# A nanobody against a cupin domain

The target was a cupin domain-containing protein from Actinomycetota: MSYAKKNLNDVEDSAVKFGLTESQEARFARSEIGAEQTGMNYLKVKPSRKEAFAHRHETAEEVYLVLAGSGRVKLDDDLVDLAPFDLVRVGPGITRRFEAGPDGLDVLVFGPHVDGDADVVSGFWD

The binder began as this 118-residue nanobody: EVQLVESGGGLVQPGGSLRLSCTASGMISSINVMGWYRQAPGNQRELAATISFVGNTIYADSVKGRFTISRDKNTVYLQMNSLKPEDTAVYYCHLEEIKDPSGISDYWGQGTQVTVSS

In silico complex, binder last:
Amino acid sequence: MSYAKKNLNDVEDSAVKFGLTESQEARFARSEIGAEQTGMNYLKVKPSRKEAFAHRHETAEEVYLVLAGSGRVKLDDDLVDLAPFDLVRVGPGITRRFEAGPDGLDVLVFGPHVDGDADVVSGFWD
Amino acid sequence: EVQLVESGGGLVQPGGSLRLSCTASGMISSINVMGWYRQAPGNQRELAATISFVGNTIYADSVKGRFTISRDKNTVYLQMNSLKPEDTAVYYCHLEEIKDPSGISDYWGQGTQVTVSS
């Protein structure tokens, strides 16, 4: 029988090593609990800041659950307001970037694990 | 599928210099951190230096001021100056990348020996 448990607060904030701490924290859970098929991370965008980069997926869908705070997500040309417990499904090909309101924005994001599926998009919602 | 190819190791006298390089090939996320870890005989592998895709650098205290890390796209360089016998180790290139919600993946090179001895 195989299972694992870890508190997300004990997961390393990857924003530190990647140099993104001015805008966010990011805690990637998959490898920390040995998940093979499910990707998951906890994204915390700091008050009034934008997520450090926009991205899109070639094949994977992502689902976002707002855990706390407020803000917006830009999805291609659309701006969508966010409140706690909102769910947002984002299909492949849609460029996305989050912006936090004055109290910050906490989002849990998950989807299938697909190697090499994401691209960073420059110049999106600068 | 990601491959890391290191070069530049060798034998050098104390006070000398070496320059390591590592080129990553394969399908690599643009969101990544590259660098070197080193392992001396009888010791655990330890961080030497890293540089992120935005240019953020981290150095171990033991190498600050003597080692300089830099990168050009998927090739990372470690300039090692004022080398000491304590720097003798196998230096492993390391890449960490953020893949979407699947998390961080990491990859290791085969290692290159650096020996500082008179």
């Amino acid at each position: 029988m195989s299972y694992a448990k870890k508190n997300l607060n004990d997961v390393e904030d990857s924003a530190v090593k990647f140099g993104l701490t001015e805008s966010q924290e990011a805690r990637f859970a998959r490898s920390e609990i040995g998940a093979e098929q499910t990707g998951m991370n906890y994204l915390k965008v700091k008050p009034s800041r934008k997520e450090a980069f926009a991205h899109r997926h070639e094949t994977a869908e992502e689902v976002y659950l707002v855990l706390a705070g407020s803000g917006r997500v830009k999805l291609d040309d659309d701006l969508v307001d966010l409140a706690p417990f909102d769910l947002v499904r984002v299909g492949p090909g849609i460029t996305r970037r989050f912006e936090a309101g004055p109290d910050g924005l906490d989002v849990l994001v998950f989807g299938p694990h697909v190697d090499g599926d994401a691209d960073v998009v420059s110049g999106f919602w600068d | 599928e990601v491959q890391l190819v290191e070069s530049g190791g060798g034998l050098v006298q104390p006070g000398g210099s070496l320059r390591l390089s590592c080129t990553a090939s394969g399908m690599i996320s643009s969101i990544n951190v590259m660098g070197w870890y080193r392992q001396a005989p009888g010791n655990q592998r330890e961080l030497a230096a890293t540089i992120s895709f935005v240019g953020n650098t981290i150095y171990a205290d033991s190498v600050k001021g003597r080692f300089t890390i830099s990168r050009d796209k998927n090739t990372v360089y470690l300039q090692m100056n004022s080398l000491k016998p304590e720097d003798t180790a196998v230096y492993y290139c390391h890449l960490e990348e953020i893949k979407d919600p699947s998390g961080i993946s990491d990859y290791w090179g085969q290692g290159t020996q650096v020996t500082v001895s008179s």

Residues are numbered sequentially along each chain, without an antibody numbering scheme. All structures and outcomes here were computed, with each model judged at its interface, and none was measured.

The site had two parts. One was a helical segment of the target bearing Lys17 and Phe18, followed by a loop at Gly19 and Leu20. The other was a set of strands carrying Phe28, Gly39 to Asn41, His55, His57, Glu62 and Val109 to Pro112. In the starting model, the nanobody's CDR1 and CDR2 loops and the base of CDR3 gathered around the helix, while the tip of CDR3 reached the strands. Each mutant was made from, and compared with, the best design up to that point, called the parent sequence.

## 1. Val33→Pro

The CDR1 swap Val33→Pro was predicted to destabilize the complex severely. Valine had packed against target Lys17 and Phe18, whereas the proline mutant gave no reliable binding geometry. Proline restricts the backbone and lacks an amide hydrogen, so it may have distorted the loop facing the helix. The swap was dropped.

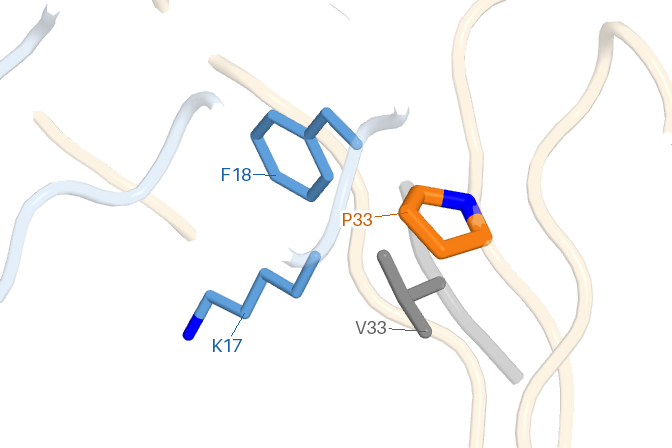
Val33→Pro is shown beside target Lys17 and Phe18, with the old side chain gray, the new one orange and target residues blue. Dashes in these pictures mark polar contacts in a single prediction; the description keeps to bonds found in a majority of the models.

## 2. Ile58→Arg

With Ile58→Arg in CDR2, predicted affinity stayed about the same. Isoleucine had rested on target Lys17, while arginine only grazed that residue and Glu12. The nanobody shifted, gaining CDR3 packing on target Phe18, Gly39 and His55 but losing its own Phe53's contact with Phe18 and the salt bridge from its Lys99 to target Asp115. Gains and losses may have cancelled, and the parent sequence stayed.

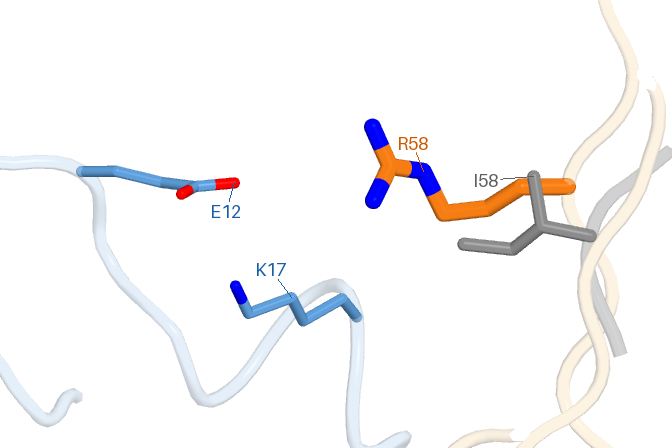
Ile58→Arg is shown with target Glu12 and Lys17.

## 3. Ile58→Arg and Gly103→Ser

Pairing Ile58→Arg with Gly103→Ser in CDR3 was expected to leave affinity essentially unchanged. Arginine again made only light contact with target Lys17. Glycine had brushed target Phe28 and Arg30, and serine brushed Phe28 and His113. The nanobody moved and lost the same contacts as in the previous mutant, so serine apparently added little. Neither swap was kept.

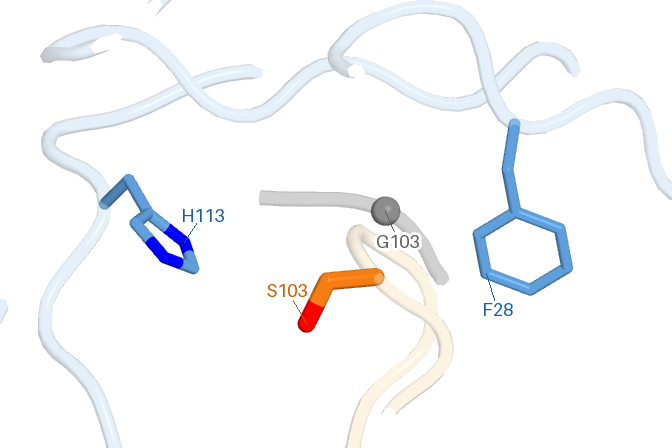
Gly103→Ser is shown with target Phe28 and His113.

## 4. Asn56→Lys

The mutant carrying Asn56→Lys in CDR2 was predicted to bind better. Asparagine had hydrogen-bonded to the backbone of target Lys17 and packed on Gly19; lysine kept only the packing. As the nanobody repositioned, its Pro101 met target His55 and its Ile104 met Phe18. Its Lys99 lost the salt bridge to target Asp115, but its Asp100 escaped the like charge of target Glu62.

Because lysine made no new contact itself, the benefit probably came from the altered fit as a whole. This mutant became the parent sequence.

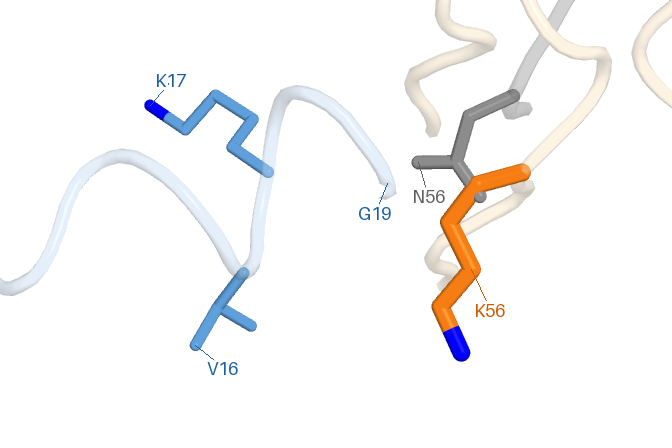
Asn56→Lys is shown with target Val16, Lys17 and Gly19.

## 5. Lys99→Thr

Lys99→Thr in CDR3 made no appreciable difference to predicted stability. Already parted from target Asp115, the lysine merely skimmed Ala118, as did threonine. With no salt bridge left to lose, the charge seemed dispensable in this setting. The parent sequence kept lysine.

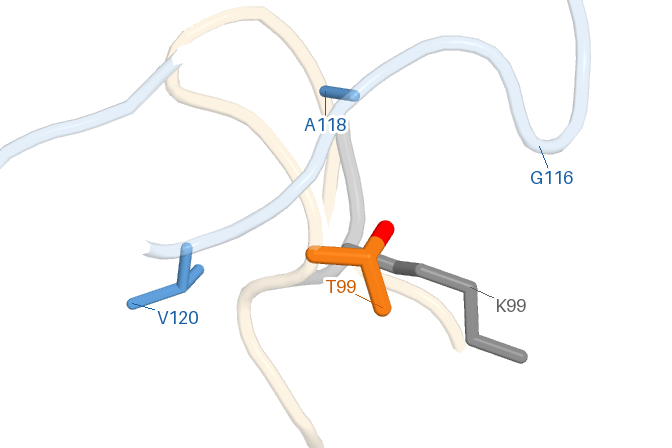
Lys99→Thr is shown with target Gly116, Ala118 and Val120.

## 6. Gly103→Arg

The CDR3 mutant Gly103→Arg was predicted to bind about as well as the parent sequence. Glycine had scarcely reached target Phe28. Arginine packed on and hydrogen-bonded to target His113 and formed a salt bridge with Asp115, but it also approached the positive charge of Arg30. Repulsion and the cost of ordering a long side chain may have offset the new bonds. It was not adopted.

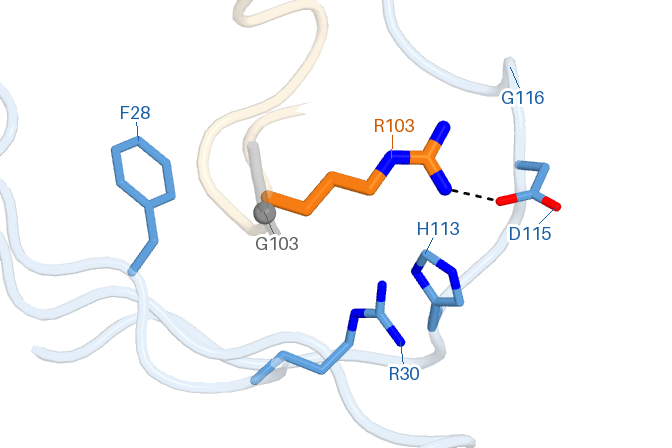
Gly103→Arg is shown with target Phe28, Arg30, His113, Asp115 and Gly116.

## 7. Ser52→His

Ser52→His in CDR2 was expected to reduce affinity sharply. Serine had lain against target Phe18 and hydrogen-bonded to its backbone. With histidine, the nanobody could not be placed confidently on the target. A ring probably could not fit where a small hydroxyl had approached the main chain so closely. Serine was retained.

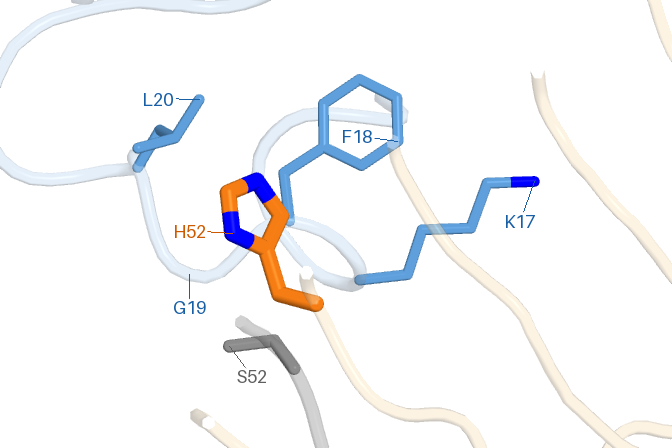
Ser52→His is shown with target Lys17, Phe18, Gly19 and Leu20.

## 8. Glu96→Val

At the base of CDR3, Glu96→Val was predicted to destabilize the complex. Glutamate had both packed on target Lys17 and formed a salt bridge with it, whereas valine packed on Phe18. The nanobody's Ile58 also lost contact with Lys17, and the CDR3 tip traded several contacts for others. Hydrophobic packing appeared to be a poor substitute for the charge pair, and the swap was discarded.

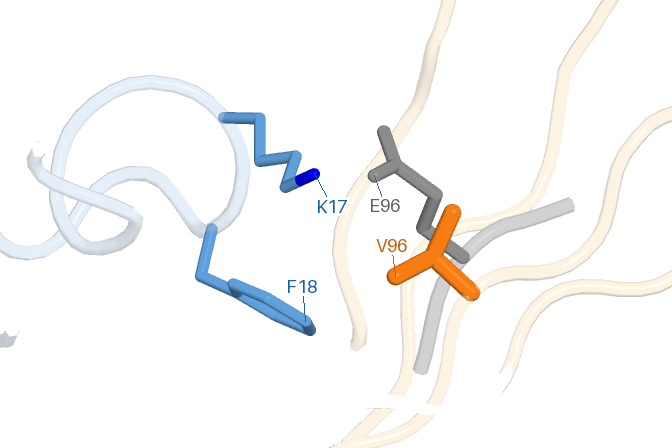
Glu96→Val is shown with target Lys17 and Phe18.

## 9. Asp100→Glu and Gly103→Ala

Together, the CDR3 swaps Asp100→Glu and Gly103→Ala left predicted binding much as it was. Aspartate had made only glancing contacts. The longer glutamate hydrogen-bonded to target His57 and packed on His57 and Ala118, but came near the negative Glu62. Alanine, like glycine, stayed peripheral, and the nanobody's Ser102 gained a backbone hydrogen bond to target Met40. Charge repulsion may have cancelled these gains. The parent sequence was unchanged.

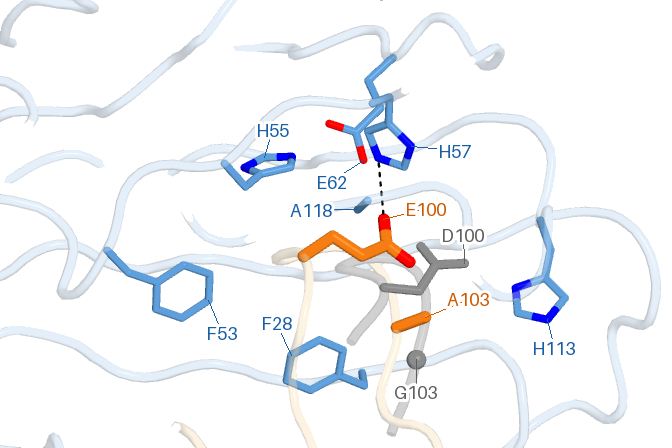
Asp100→Glu and Gly103→Ala are shown with target Phe28, Phe53, His55, His57, Glu62, His113 and Ala118.

## 10. Asn32→Glu and Glu96→Thr

Combining Asn32→Glu in CDR1 with Glu96→Thr in CDR3 gave a mutant predicted to bind worse. Position 32 hardly touched target Phe18 with either side chain. Threonine at 96 packed on target Lys17 and Phe18 but could not form the salt bridge. That loss was the likelier cause, given the valine result, although the two swaps were not separated. Both were dropped.

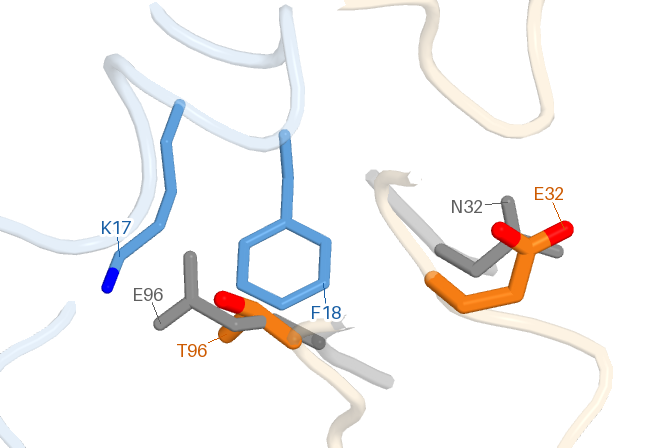
Glu96→Thr and Asn32→Glu are shown with target Lys17 and Phe18.

## 11. Glu96→Leu and Asp100→His

Glu96→Leu and Asp100→His, both in CDR3, were jointly expected to reduce affinity. Leucine packed on target Lys17 and Phe18 without pairing with the lysine's charge. Histidine replaced aspartate's faint contacts with hydrogen bonds to target His55 and Glu62. The nanobody shifted, restoring its Lys99 salt bridge to target Asp115 but pulling its Ser52 off Phe18 and its Val54 off Gly19. Gains on the strands seemingly failed to repay the losses around the helix, and neither swap was carried forward.

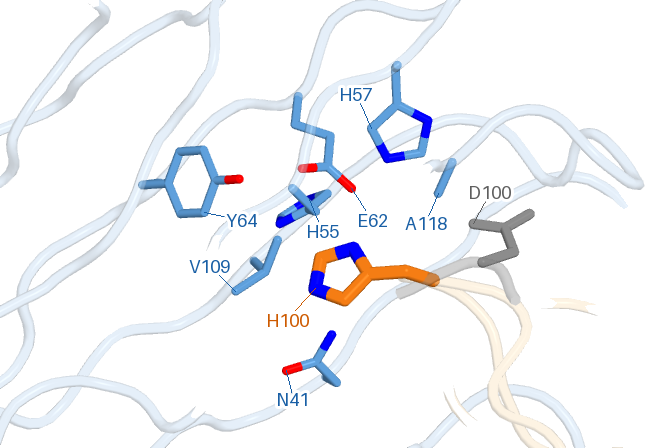
Asp100→His is shown with target Asn41, His55, His57, Glu62, Tyr64, Val109 and Ala118.

## 12. Val33→Phe and Gly103→Phe

Val33→Phe in CDR1, made together with Gly103→Phe in CDR3, was predicted to destabilize the complex. Phenylalanine at 33 packed on target Lys17 and Phe18 just as valine had, while the ring at 103 added packing on His113. The nanobody's Asp100 moved close to target Glu62. These contacts did not clearly explain the decline; crowding at 33 was possible, but neither swap was tested alone. The parent sequence stood.

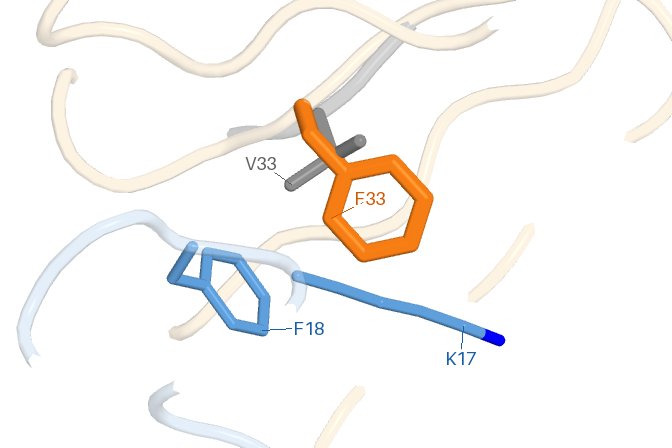
Val33→Phe is shown with target Lys17 and Phe18.

## 13. Pro101→Ala and Ser102→Ile

At the tip of CDR3, Pro101→Ala and Ser102→Ile were expected to enhance affinity greatly. Proline had packed on target His55, and serine had hydrogen-bonded to His113. Alanine instead made hydrogen bonds through its backbone to target Asn41 and His55 and packed on Val109. Isoleucine lay across target Gly39, Met40, Val109, Phe110 and Gly111, with a backbone-to-backbone hydrogen bond to Met40.

Removing proline frees an amide hydrogen, and a branched hydrocarbon can cover the flat surface that glycines leave on a strand. Both effects plausibly contributed, though their shares were unknown. The gain came even as the nanobody's Ile104 left target Phe18 and its Asp100, now packed on His57, neared Glu62. This mutant became the parent sequence, retaining Lys56.

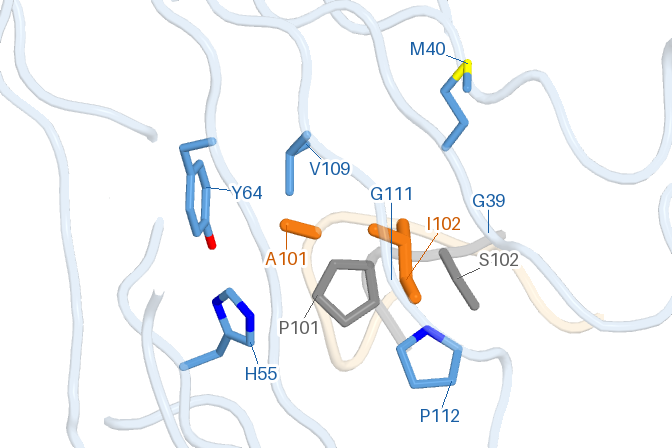
Ser102→Ile and Pro101→Ala are shown with target Gly39, Met40, His55, Tyr64, Val109, Gly111 and Pro112.

## 14. Val33→Asp

With Val33→Asp in CDR1, the nanobody was predicted to bind far worse. Valine had packed on both target Lys17 and Phe18. Aspartate kept only Phe18 and formed no salt bridge with the lysine. Placing an unpaired carboxylate against an aromatic ring probably cost more in lost hydration than it returned. Valine stayed.

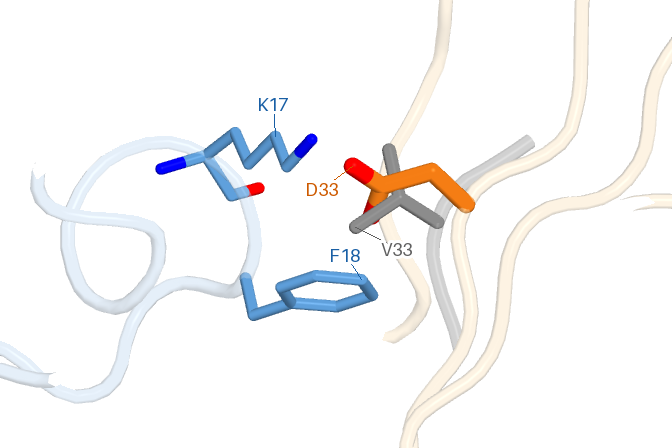
Val33→Asp is shown with target Lys17 and Phe18.

## 15. Phe53→Asn

Predicted stability was little affected by Phe53→Asn in the nanobody's CDR2. The ring had packed on target Leu20, while asparagine found no lasting partner. The nanobody's Ser52 lost its hydrogen bond to target Phe18, and its Ile104 regained packing there. Neither lost contact seemed essential in this setting, but the swap offered no advantage and was not kept.

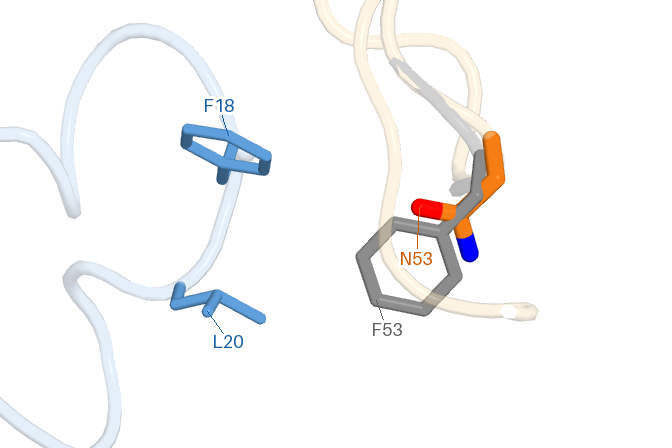
The nanobody's Phe53→Asn is shown with target Phe18 and Leu20.

## 16. Glu97→Thr and Lys99→Thr

The CDR3 pair Glu97→Thr and Lys99→Thr was predicted to bind worse. Position 97 only brushed target Phe18 before and after, while threonine at 99 replaced lysine's light contacts with packing on Ala118. The contacts offered no clear explanation. Lys99→Thr had been neutral alone, which hinted at position 97, but that was in a different parent sequence. Both swaps were set aside.

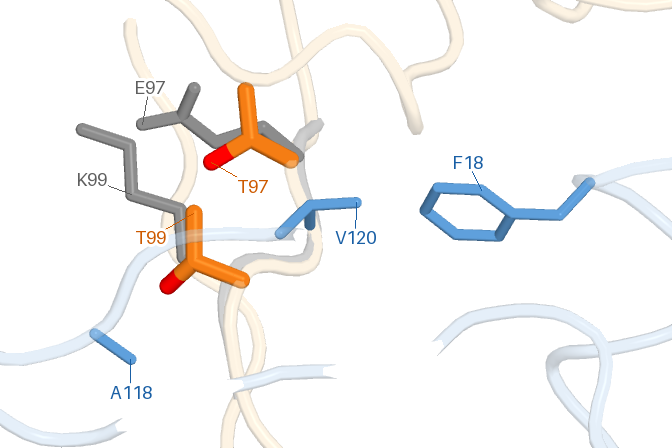
Lys99→Thr and Glu97→Thr are shown with target Phe18, Ala118 and Val120.

## The final design and the target's preferences

The best design overall was mutant 13, which carried Asn56→Lys, Pro101→Ala and Ser102→Ile and was predicted to bind far better than the starting nanobody: EVQLVESGGGLVQPGGSLRLSCTASGMISSINVMGWYRQAPGNQRELAATISFVGKTIYADSVKGRFTISRDKNTVYLQMNSLKPEDTAVYYCHLEEIKDAIGISDYWGQGTQVTVSS

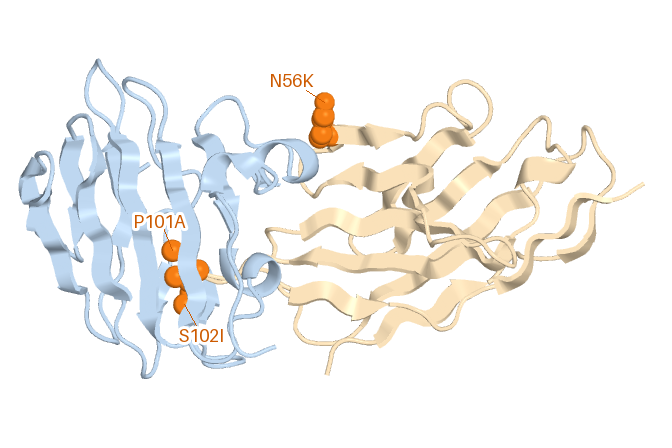
The whole final complex is shown with the target pale blue, the binder pale orange and the side chains that differ from the start as orange spheres.

The predictions favored a binder that held both parts of the site. Around target Lys17 and Phe18, they favored a compact hydrophobic residue at binder position 33, a small serine at 52 and glutamate at 96 to pair with the lysine. The binder's Ile31 and Ile98 added packing on Phe18, though neither was varied. Lysine was preferred to asparagine at 56, probably through its effect on the overall fit.

On the strands, the predictions favored Ala101 and Ile102 together, supplying backbone hydrogen bonds to target Met40, Asn41 and His55 and nonpolar cover for Gly39 and Val109 to Gly111. Binder positions 53, 58, 99, 100 and 103 each tolerated at least one swap, but extra polar contacts there brought no predicted gain. The changes to avoid, by these predictions, were proline or aspartate at 33, a bulky residue such as histidine at 52, and any swap at 96 that gave up the salt bridge to target Lys17.